The target is the delta subunit of a bacterial pyruvate ferredoxin oxidoreductase. The site considered here is a patch of short helices and adjoining loops, with hydrophobic side chains among polar and charged ones.

Target sequence: MYYVAKVDQEKCATYNCRQCTLFCPEANTLMFDEDKNAAYVVEDRCKGCALCVYVCSDLLKRDCITMEMVT

The binder is an antibody Fv, with the starting sequence: VH: QVQLVQSGAEVQKPGASVKVSCKASGYDSDISLTNWVRQATGQGLEWMGWMLTYLGKTGYAQKFQGRVTLTRNTSISTAYMELTSLRSEDTAVYYCATYVLTEDPGDPPQEYWGQGTLVTVSS VL: DIQLTQSPSSLSASVGDSVTITCRASQGIGKNLAWYQQRPGKVPEVLIYAASKLESGVPSRFSGSGSGTDFTLTISSLQPEDVATYYCQKDNAIDQTFGQGTRLEIK

Co-folded model of the target and the binder:
């Protein structure tokens, strides 16, 4: 079992923000979807470091990204 | 006021190493993404690698893999770039450039550049 | 590895002209592209991020467009202070490669 980040894209789209995408250490993993105006995670690439959650929730207080367990 | 101040110019011989420092002030350096970029005289910008200060994670451009090491000393808000096995084509100005998170919801992260450090490699 | 190829390598234009610089990515990068201006003797400064969004304080005569693999920077009503080298850059975290640059001169 392991954890991956997931973005609530409907909520994320309300903020006009993409700051989390600059802070993901894994290549082409946390990206921005211009059509939805929201970030998204390519889950197969995510290593579960949770930095994007820290940026979005703890620093920016937006709570658009959570860690979810995968089995 | 955000500032990135780099160490002074260096002259090195082929085969040596150089370590350039980049001291940050005016923001919380723990939550920043720092890039290192170089520029030979009359040439374009060449990205070397990045570091996330919070995690201490680094990534390097393939061209520099094995020769460049990025480190930090968070107690003095300073990032370092070390380049080994220097050759004449490593002569360039080396820049640190940092994205700093902004608190305002609609504002993008701000990017700041150090003044550059000239490294000259000559026999 | 993603490569960015700019065109042209250099250009010369007159004050008041409109110029276009292109950047082509070797793979699709969505809108993860920035444009930088480097004036002679100065450090690079970002003009455009997310392919088309103007950085704060940048004159509206600068505009960007494109997505996927093909991007353009347009400078309308060229001014003397626009003498610089312009770079595109893939602007998400891990592979932040620059294009080779486009030198702009004013006649």
């Amino acid at each position: 079992m392991y954890y991956v980040a997931k973005v609530d894209q409907e909520k994320c789209a309300t903020y006009n923000c993409r700051q989390c995408t600059l802070f993901c250490p894994e290549a082409n993993t946390l990206m921005f979807d211009e059509d939805k105006n929201a970030a998204y995670v390519v889950e197969d690439r995510c290593k579960g470091c949770a930095l994007c959650v820290y940026v979005c929730s703890d620093l920016l207080k937006r709570d658009c990204i959570t860690m979810e367990m995968v089995t | 006021q955000v500032q990135l101040v780099q160490s002074g110019a260096e002259v090195q011989k082929p085969g040596a190493s150089v370590k350039v420092s980049c001291k940050a002030s005016g923001y919380d350096s723990d939550i920043s993404l720092t890039n290192w970029v170089r520029q030979a005289t009359g040439q374009g910008l060449e990205w070397m690698g990045w570091m996330l200060t919070y995690l201490g994670k680094t990534g390097y451009a393939q061209k520099f893999q094995g020769r460049v090491t990025l480190t930090r000393n968070t107690s003095i808000s300073t990032a370092y770039m070390e380049l080994t096995s220097l050759r004449s084509e490593d002569t360039a100005v080396y820049y640190c450039a940092t994205y700093v998170l902004t608190e305002d919801p609609g504002d993008p992260p701000q990017e700041y550049w150090g003044q550059g450090t000239l490294v000259t490699v000559s026999s | 590895d993603i490569q960015l190829t700019q065109s042209p390598s250099s250009l010369s234009a007159s004050v008041g002209d409109s110029v276009t610089i292109t950047c082509r990515a070797s793979q699709g990068i969505g809108k993860n592209l920035a444009w930088y201006q480097q004036r002679p003797g100065k450090v690079p400064e970002v003009l455009i991020y997310a392919a088309s969004k103007l950085e704060s304080g940048v004159p509206s005569r600068f505009s960007g467009s494109g997505s996927g693999t093909d991007f353009t920077l347009t400078i309308s009503s060229l001014q003397p202070e626009d003498v610089a080298t312009y770079y595109c850059q893939k602007d998400n975290a891990i592979d932040q490669t620059f294009g080779q640059g486009t030198r702009l001169e004013i006649k």

Binder residues carry the prefix H: (heavy chain) or L: (light chain), and residues without a prefix belong to the target. Numbering is sequential along each chain and follows no antibody scheme. All structures, and all verdicts on whether binding rises, falls or holds, are computed rather than measured. Each design is made from, and compared with, the best so far, called the incumbent.

Design 1 carries H:L101I + H:G106I. Put simply, the pair is predicted to make the binder stick less tightly. In the incumbent, H:Leu101 of CDR-H3 rests against Gln19, Phe23, Val55, Leu59 and Leu60, while H:Gly106 only grazes Tyr15, Asn16 and Arg62. Isoleucine branches closer to the backbone and may fit that largely hydrophobic cluster poorly, but the variant cannot be placed reliably on the target. The starting design stays.

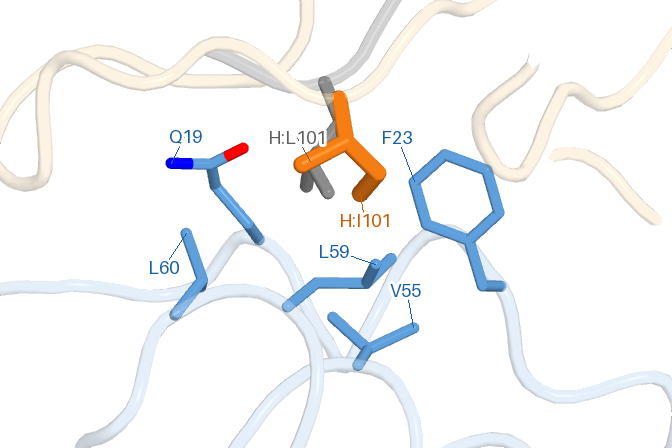
H:L101I beside Gln19, Phe23, Val55, Leu59 and Leu60, with the old side chain gray, the new one orange and target residues blue. Throughout, dashed lines are the polar contacts of just the one model drawn; the text follows the consensus of the predictions, so the two can differ.

Design 2 introduces H:L52A + H:P105L, and there is reason to expect weaker binding. H:Leu52 in CDR-H2 lies against Phe23, Pro25 and Leu51, whereas H:Pro105 in CDR-H3 scarcely reaches the target. Alanine plausibly leaves hydrophobic surface uncovered, although no dependable model of the new complex confirms this. Neither replacement is kept.

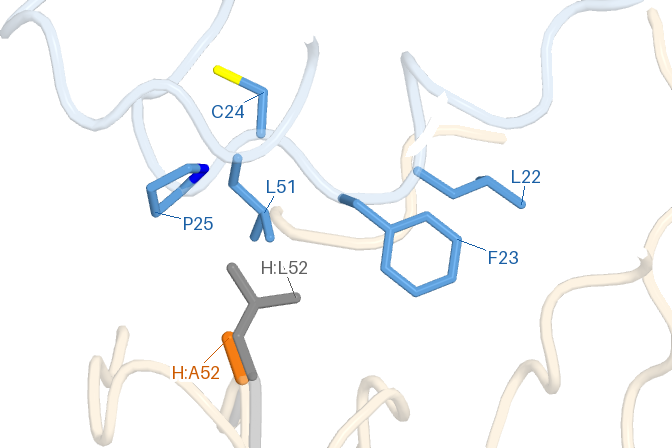
H:L52A laid onto the earlier pose, with Leu22, Phe23, Cys24, Pro25 and Leu51.

In design 3, adding H:K57G + H:Y99K + H:L101S + L:A50I should weaken binding. All the original residues touch the target: H:Lys57 at Pro25, H:Tyr99 at Leu22, H:Leu101 in its cluster and L:Ala50 at Arg18. Loss of nonpolar packing is a reasonable explanation, but the variant's placement is uncertain and the blame cannot be divided. The incumbent stands.

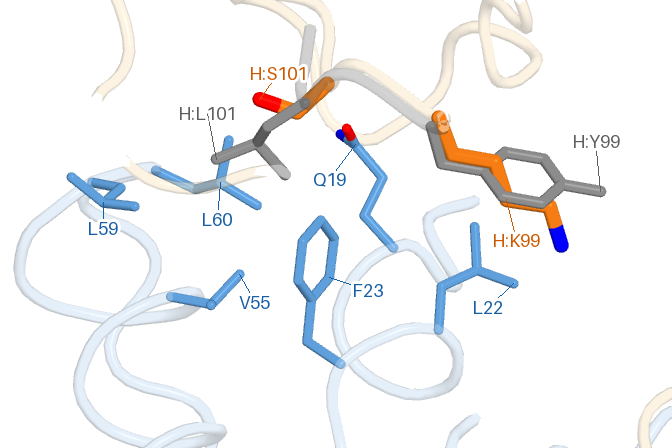
H:L101S + H:Y99K laid onto the earlier pose, with Gln19, Leu22, Phe23, Val55, Leu59 and Leu60.

Introduced into the incumbent as design 4, H:Y54D + H:V100I + H:T102S + L:I94V produces a predicted gain in binding. H:Tyr54 leans on Leu51, whereas H:Asp54 contacts and hydrogen-bonds to the target's Tyr54. H:Ser102 keeps the backbone hydrogen bond to Gln19 but not the side-chain one, L:Val94 keeps Pro25 but releases Ala27, and H:Ile100, like the valine, makes no lasting contact.

The binder also shifts. H:Leu33 gains Phe23, H:Leu55 gains Tyr54, H:Lys57 moves from Pro25 to Leu51, and H:Leu52 leaves Pro25 and Leu51. The benefit may come from this reseating as a whole. All four replacements are carried forward.

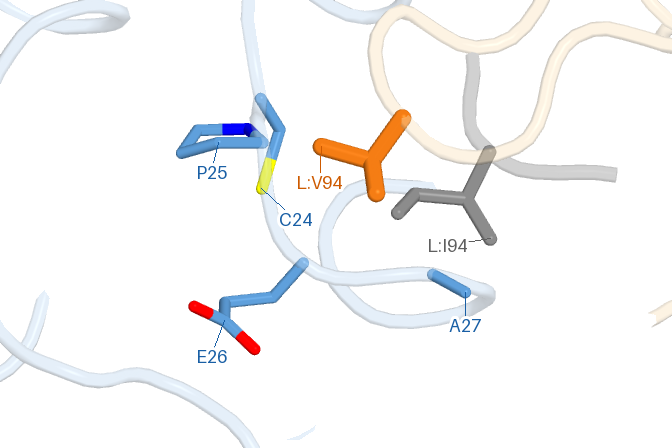
L:I94V with Cys24, Pro25, Glu26 and Ala27.

Design 5 carries H:P108G + L:D95R, and its predicted effect is, in a word, neutral. Neither original residue holds the target steadily, nor does H:Gly108. L:Arg95 hydrogen-bonds to the Pro25 backbone and L:Val94 gains a main-chain bond with Leu22, while H:Lys57 loses Leu51. New hydrogen bonds need not bring a net benefit, since they replace bonds to water. The incumbent is retained.

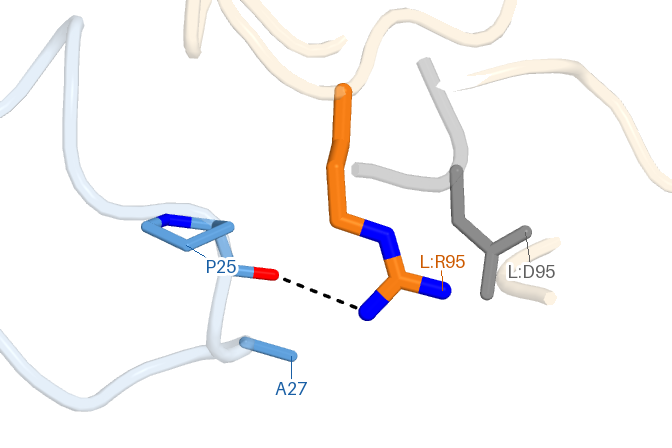
L:D95R with Pro25 and Ala27, the old binder laid onto the new pose.

Design 6 brings H:I31L + H:L55K, which is expected to make the binder stick more tightly. H:Leu31 in CDR-H1 touches Leu59 and H:Lys55 in CDR-H2 touches Tyr54, as their predecessors do. The new contacts arise in CDR-L3, where L:Asn92 hydrogen-bonds to the Cys24 backbone and L:Asp95 meets Pro25. Contacts at the replaced positions thus do not explain the gain. This design becomes the incumbent.

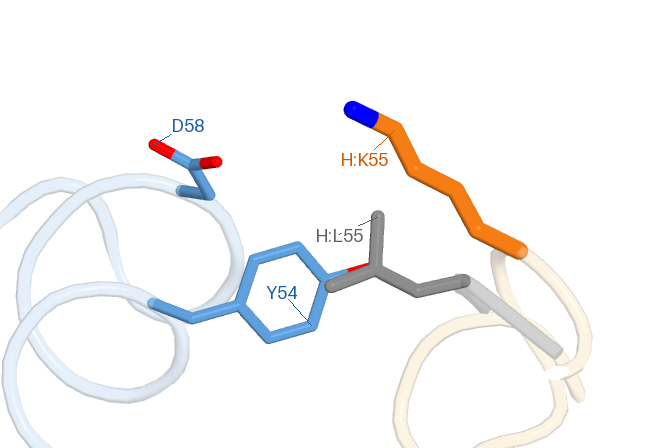
H:L55K with Tyr54 and Asp58, the old binder laid onto the new pose.

For design 7, there is reason to expect that H:L52F + L:N32Q strengthens binding. H:Leu52 by now touches only Tyr54, but H:Phe52 spans Phe23, Tyr54, Val55 and Leu59. In CDR-L1, L:Asn32 merely brushes Thr21, while the longer L:Gln32 hydrogen-bonds to its backbone. H:Lys55 also gains a backbone hydrogen bond to Tyr54 and a salt bridge with Asp58, and H:Leu101 regains Val55. The broad ring probably covers the hydrophobic patch better, though either replacement could contribute. Both are adopted.

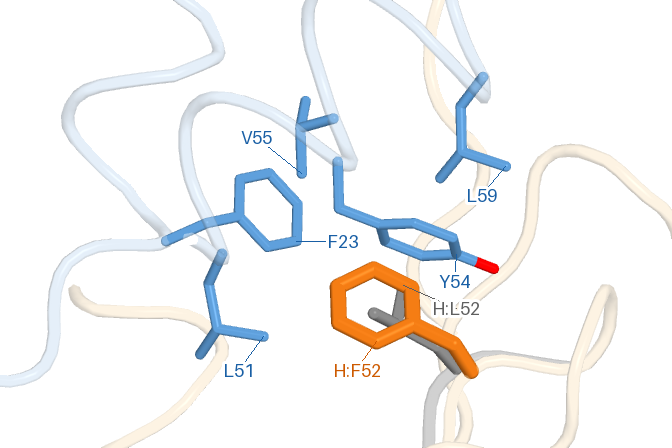
H:L52F with Phe23, Leu51, Tyr54, Val55 and Leu59.

Adding H:L101I + H:G106R, in design 8, should make binding weaker. H:Ile101 retains Phe23 and Leu60 but gives up the leucine's contacts with Gln19, Val55 and Leu59. H:Arg106 lacks the main-chain hydrogen bond that the glycine now makes with Asn16. Elsewhere, H:Pro105 gains Cys17 and H:Lys55 no longer rests on Tyr54. Side-chain shape, beyond hydrophobicity, appears to matter at H:101. The design is set aside.

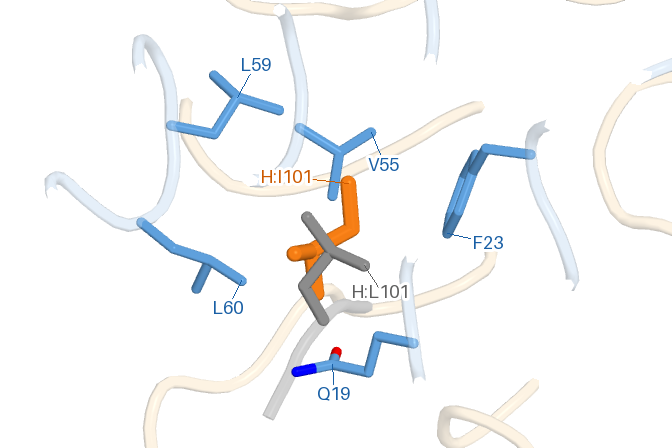
H:L101I with Gln19, Phe23, Val55, Leu59 and Leu60.

Introduced as design 9, H:D54E + H:P109D produces a large loss in predicted binding. H:Asp54 hydrogen-bonds to Tyr54 and touches Leu59, and H:Pro109 lies against Gln19 and Leu22, but neither successor keeps a stable contact. The binder moves, separating H:Leu101 from Val55 and breaking the bond between H:Gly106 and Asn16. A carboxylate may be a poor substitute for a proline ring beside Leu22, though that effect is not isolated. The incumbent remains.

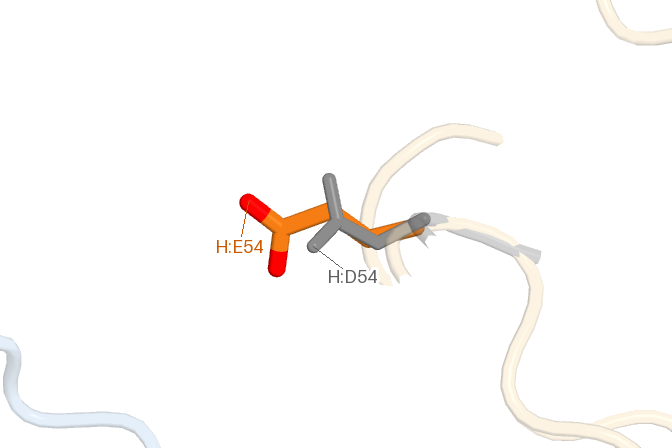
H:D54E, the old binder laid onto the new pose, with no target residue near enough to draw.

In a word, the prediction for design 10, H:K55G + H:K57L, is neutral. H:Gly55 forfeits the lysine's packing and backbone bond with Tyr54 and its salt bridge with Asp58, while H:Leu57 touches Tyr54 as H:Lys57 does. L:Asn92 and L:Ala93 also lose contacts with Leu22. The salt bridge seems dispensable, as exposed ion pairs often are. The incumbent keeps its lysines.

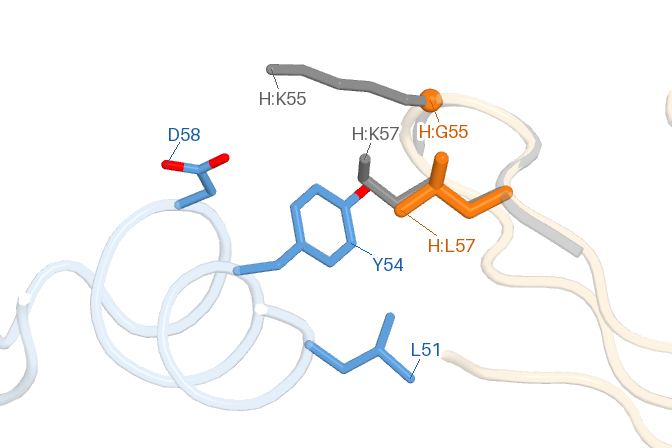
H:K55G + H:K57L with Leu51, Tyr54 and Asp58.

Design 11 carries H:P105M + H:G106Y. Put simply, the modelled binder sticks less tightly. H:Pro105 skims Tyr15 and Asn16, and H:Met105 finds no regular partner. H:Tyr106 only grazes Asn16, without the glycine's main-chain bond. Proline and glycine have unusual backbone preferences, so replacing them may reshape this stretch of CDR-H3. The pair is dropped.

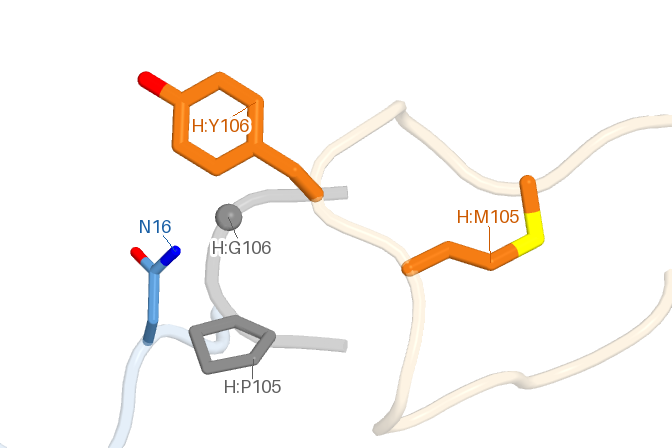
H:P105M + H:G106Y with Asn16, the old binder laid onto the new pose.

There is reason to expect weaker binding from design 12, H:G106R + L:N92Y. H:Arg106 again lacks the bond to Asn16. L:Tyr92 trades the asparagine's hydrogen bonds to the Leu22 and Cys24 backbones for one to the Ala27 backbone, and lies against Pro25 and Ala27. H:Lys57 gains Leu51, but H:Lys55 loses its hold on Tyr54 and H:Leu101 loses Leu60. The new contacts apparently fail to repay the old, and the incumbent stays.

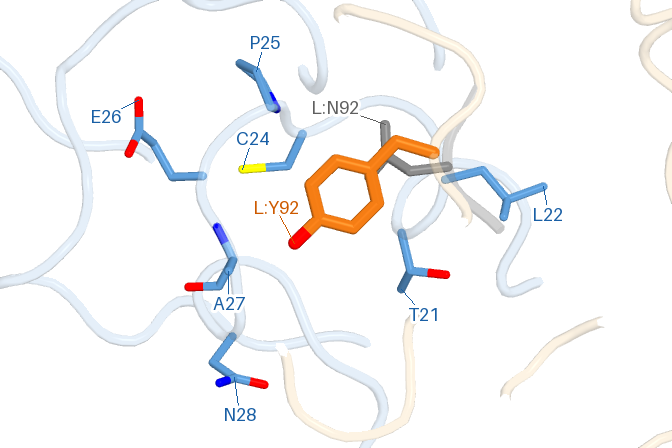
L:N92Y with nearby target residues, including Leu22, Cys24, Pro25 and Ala27.

In design 13, adding H:D54S + H:D107E should leave binding about the same. H:Ser54 sits at the fringe of Tyr54 and Leu59 without the aspartate's hydrogen bond, and L:Asn92 loses its bond to Leu22. Either acid at H:107 hardly reaches Gln19. The hydrogen bond from H:Asp54 therefore looks inessential. Neither replacement is carried forward.

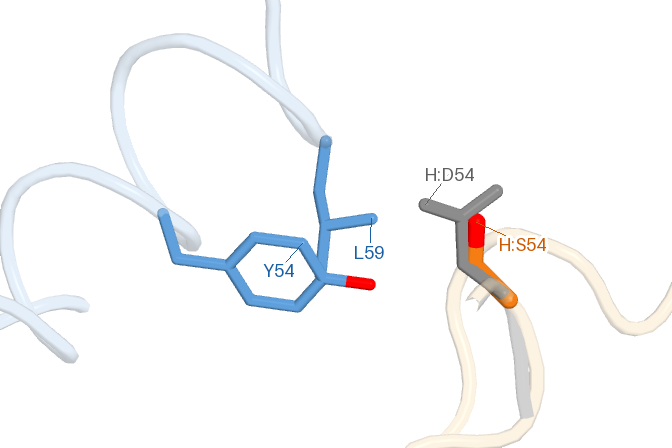
H:D54S with the target's Tyr54 and Leu59.

Introduced into the incumbent as design 14, H:L101Y + H:S102N + H:P105Q + H:P109S produces a large computed loss in binding. It alters the H:Leu101 and H:Pro109 packing positions together with H:Ser102, whose backbone bonds to Gln19, and the peripheral H:Pro105. No trustworthy arrangement emerges for the variant, so disrupted CDR-H3 shape and packing remain only a likely cause. The incumbent is unchanged.

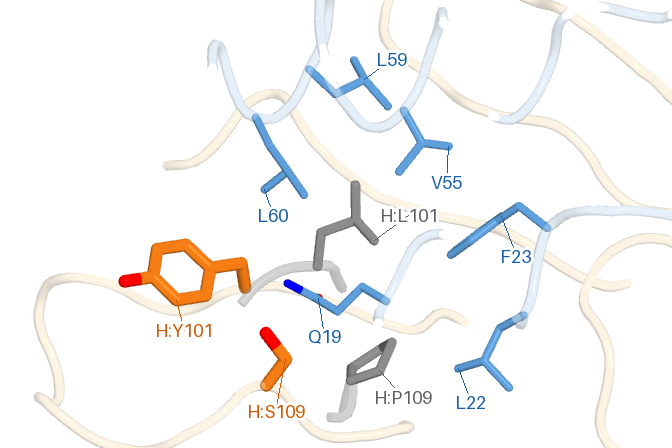
H:L101Y + H:P109S laid onto the earlier pose, with Gln19, Leu22, Phe23, Val55, Leu59 and Leu60.

Design 15 carries H:S29F + H:K55G, and one word sums up the prediction: neutral. Neither serine nor phenylalanine at H:29 engages the target consistently. H:Gly55 again surrenders the lysine's interactions with Tyr54 and Asp58, while H:Asp54 gains a backbone bond to Tyr54 and H:Leu101 loses Leu60. This supports the inference that the H:Lys55 side chain is optional here. The incumbent is kept.

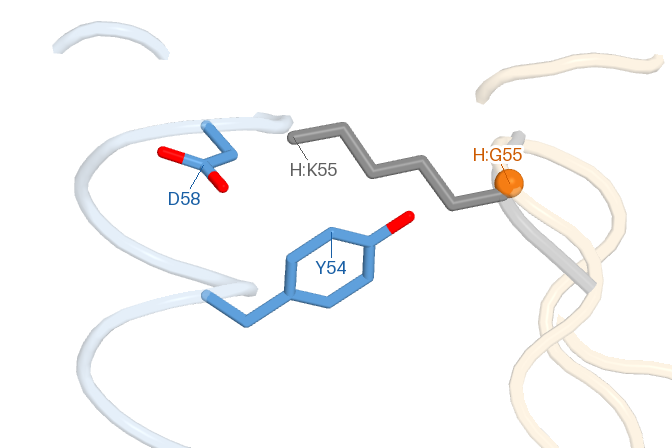
H:K55G with Tyr54 and Asp58.

Design 16 combines H:L101T + L:V94D, which is predicted to make the binder stick far less tightly. H:Leu101 occupies its usual cluster, and L:Val94 now lies against Phe23, Pro25 and Leu51. Both replacements bring polar groups to largely nonpolar surfaces, where shedding water would be costly. This is an inference, since the variant has no reliable placement. It is discarded.

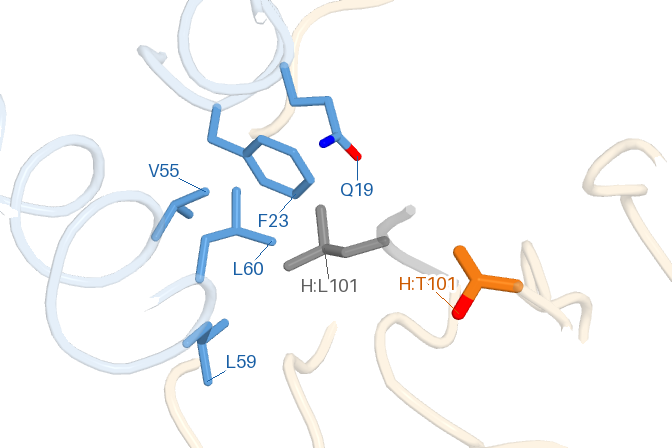
H:L101T laid onto the earlier pose, with Gln19, Phe23, Val55, Leu59 and Leu60.

For design 17, there is reason to expect that H:F52M + H:D107N makes binding much weaker. H:Met52 keeps Phe23 and Tyr54 but loses the ring's contacts with Val55 and Leu59. H:107 remains marginal to Gln19. The contacts point to the missing ring, although removing the aspartate's charge may also matter. The incumbent stands.

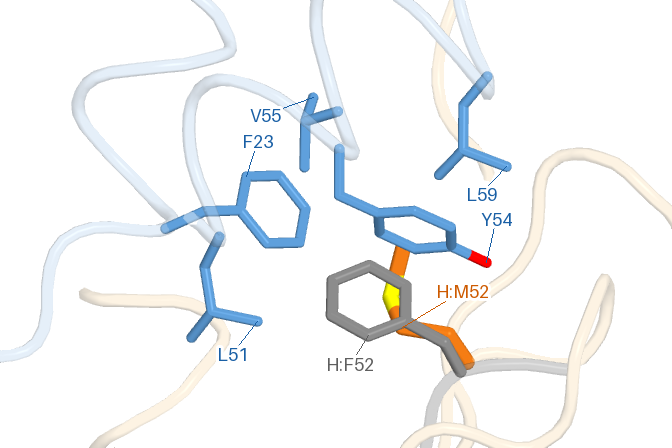
H:F52M with Phe23, Leu51, Tyr54, Val55 and Leu59.

Adding H:E103L + L:D91E, in design 18, should make binding tighter. H:Leu103 preserves the glutamate's backbone hydrogen bond to Arg62. L:Asp91 scarcely reaches Leu22, whereas L:Glu91 rests against it, probably through its extra methylene. L:Val94 gains Cys24, and L:Asn92 loses its bond to Leu22. Closer CDR-L3 packing may explain the gain, but the two replacements are not separated. Both are kept.

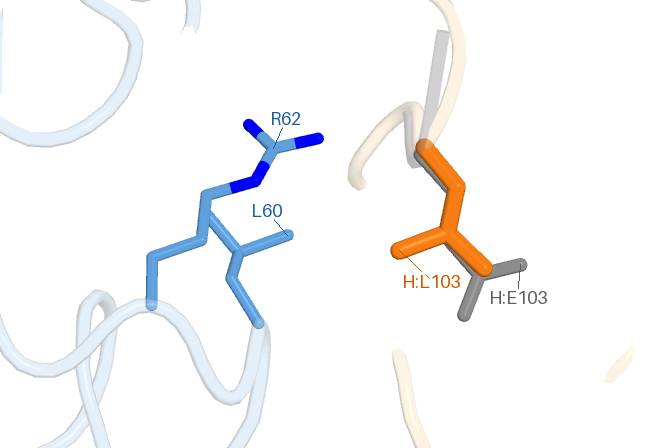
H:E103L with Leu60 and Arg62.

Design 18 is the best overall, with a confidently modelled interface and far better predicted binding than the start. It carries H:I31L + H:L52F + H:Y54D + H:L55K + H:V100I + H:T102S + H:E103L + L:N32Q + L:D91E + L:I94V.

Final sequence: VH: QVQLVQSGAEVQKPGASVKVSCKASGYDSDLSLTNWVRQATGQGLEWMGWMFTDKGKTGYAQKFQGRVTLTRNTSISTAYMELTSLRSEDTAVYYCATYILSLDPGDPPQEYWGQGTLVTVSS VL: DIQLTQSPSSLSASVGDSVTITCRASQGIGKQLAWYQQRPGKVPEVLIYAASKLESGVPSRFSGSGSGTDFTLTISSLQPEDVATYYCQKENAVDQTFGQGTRLEIK

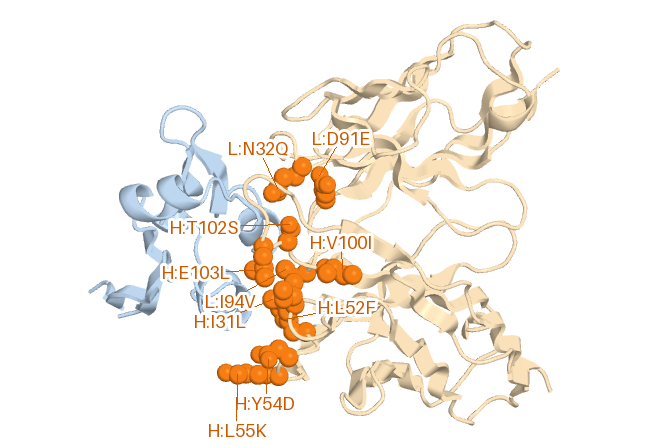
The final complex, with the target pale blue, the binder pale orange and side chains that differ from the start as orange spheres.

The predictions favor a binder that covers the hydrophobic surface around Phe23 with well-fitted nonpolar side chains. These are an aromatic ring at H:52 reaching Tyr54, Val55 and Leu59, leucine at H:101 reaching Val55, Leu59 and Leu60, and a compact aliphatic residue at L:94 against Pro25 and Leu51. H:Leu31 adds cover on Leu59, as do H:Pro109 and L:Glu91 on Leu22.

Around this core they favor hydrogen bonds involving main chain: from the backbones of H:Ser102, H:Leu103 and H:Gly106 to Gln19, Arg62 and Asn16, and from the amides of L:Gln32 and L:Asn92 to the backbones of Thr21 and Cys24. The charges at H:54, H:55 and H:57 appear negotiable.

They disfavor isoleucine, small polar residues or tyrosine at H:101, alanine or methionine at H:52, bulk at H:106, replacing the proline at H:105 or H:109, and an acid at L:94. Because every replacement is tested alongside others, these preferences are inferences, firmest where they recur, as at H:52, H:101 and H:106.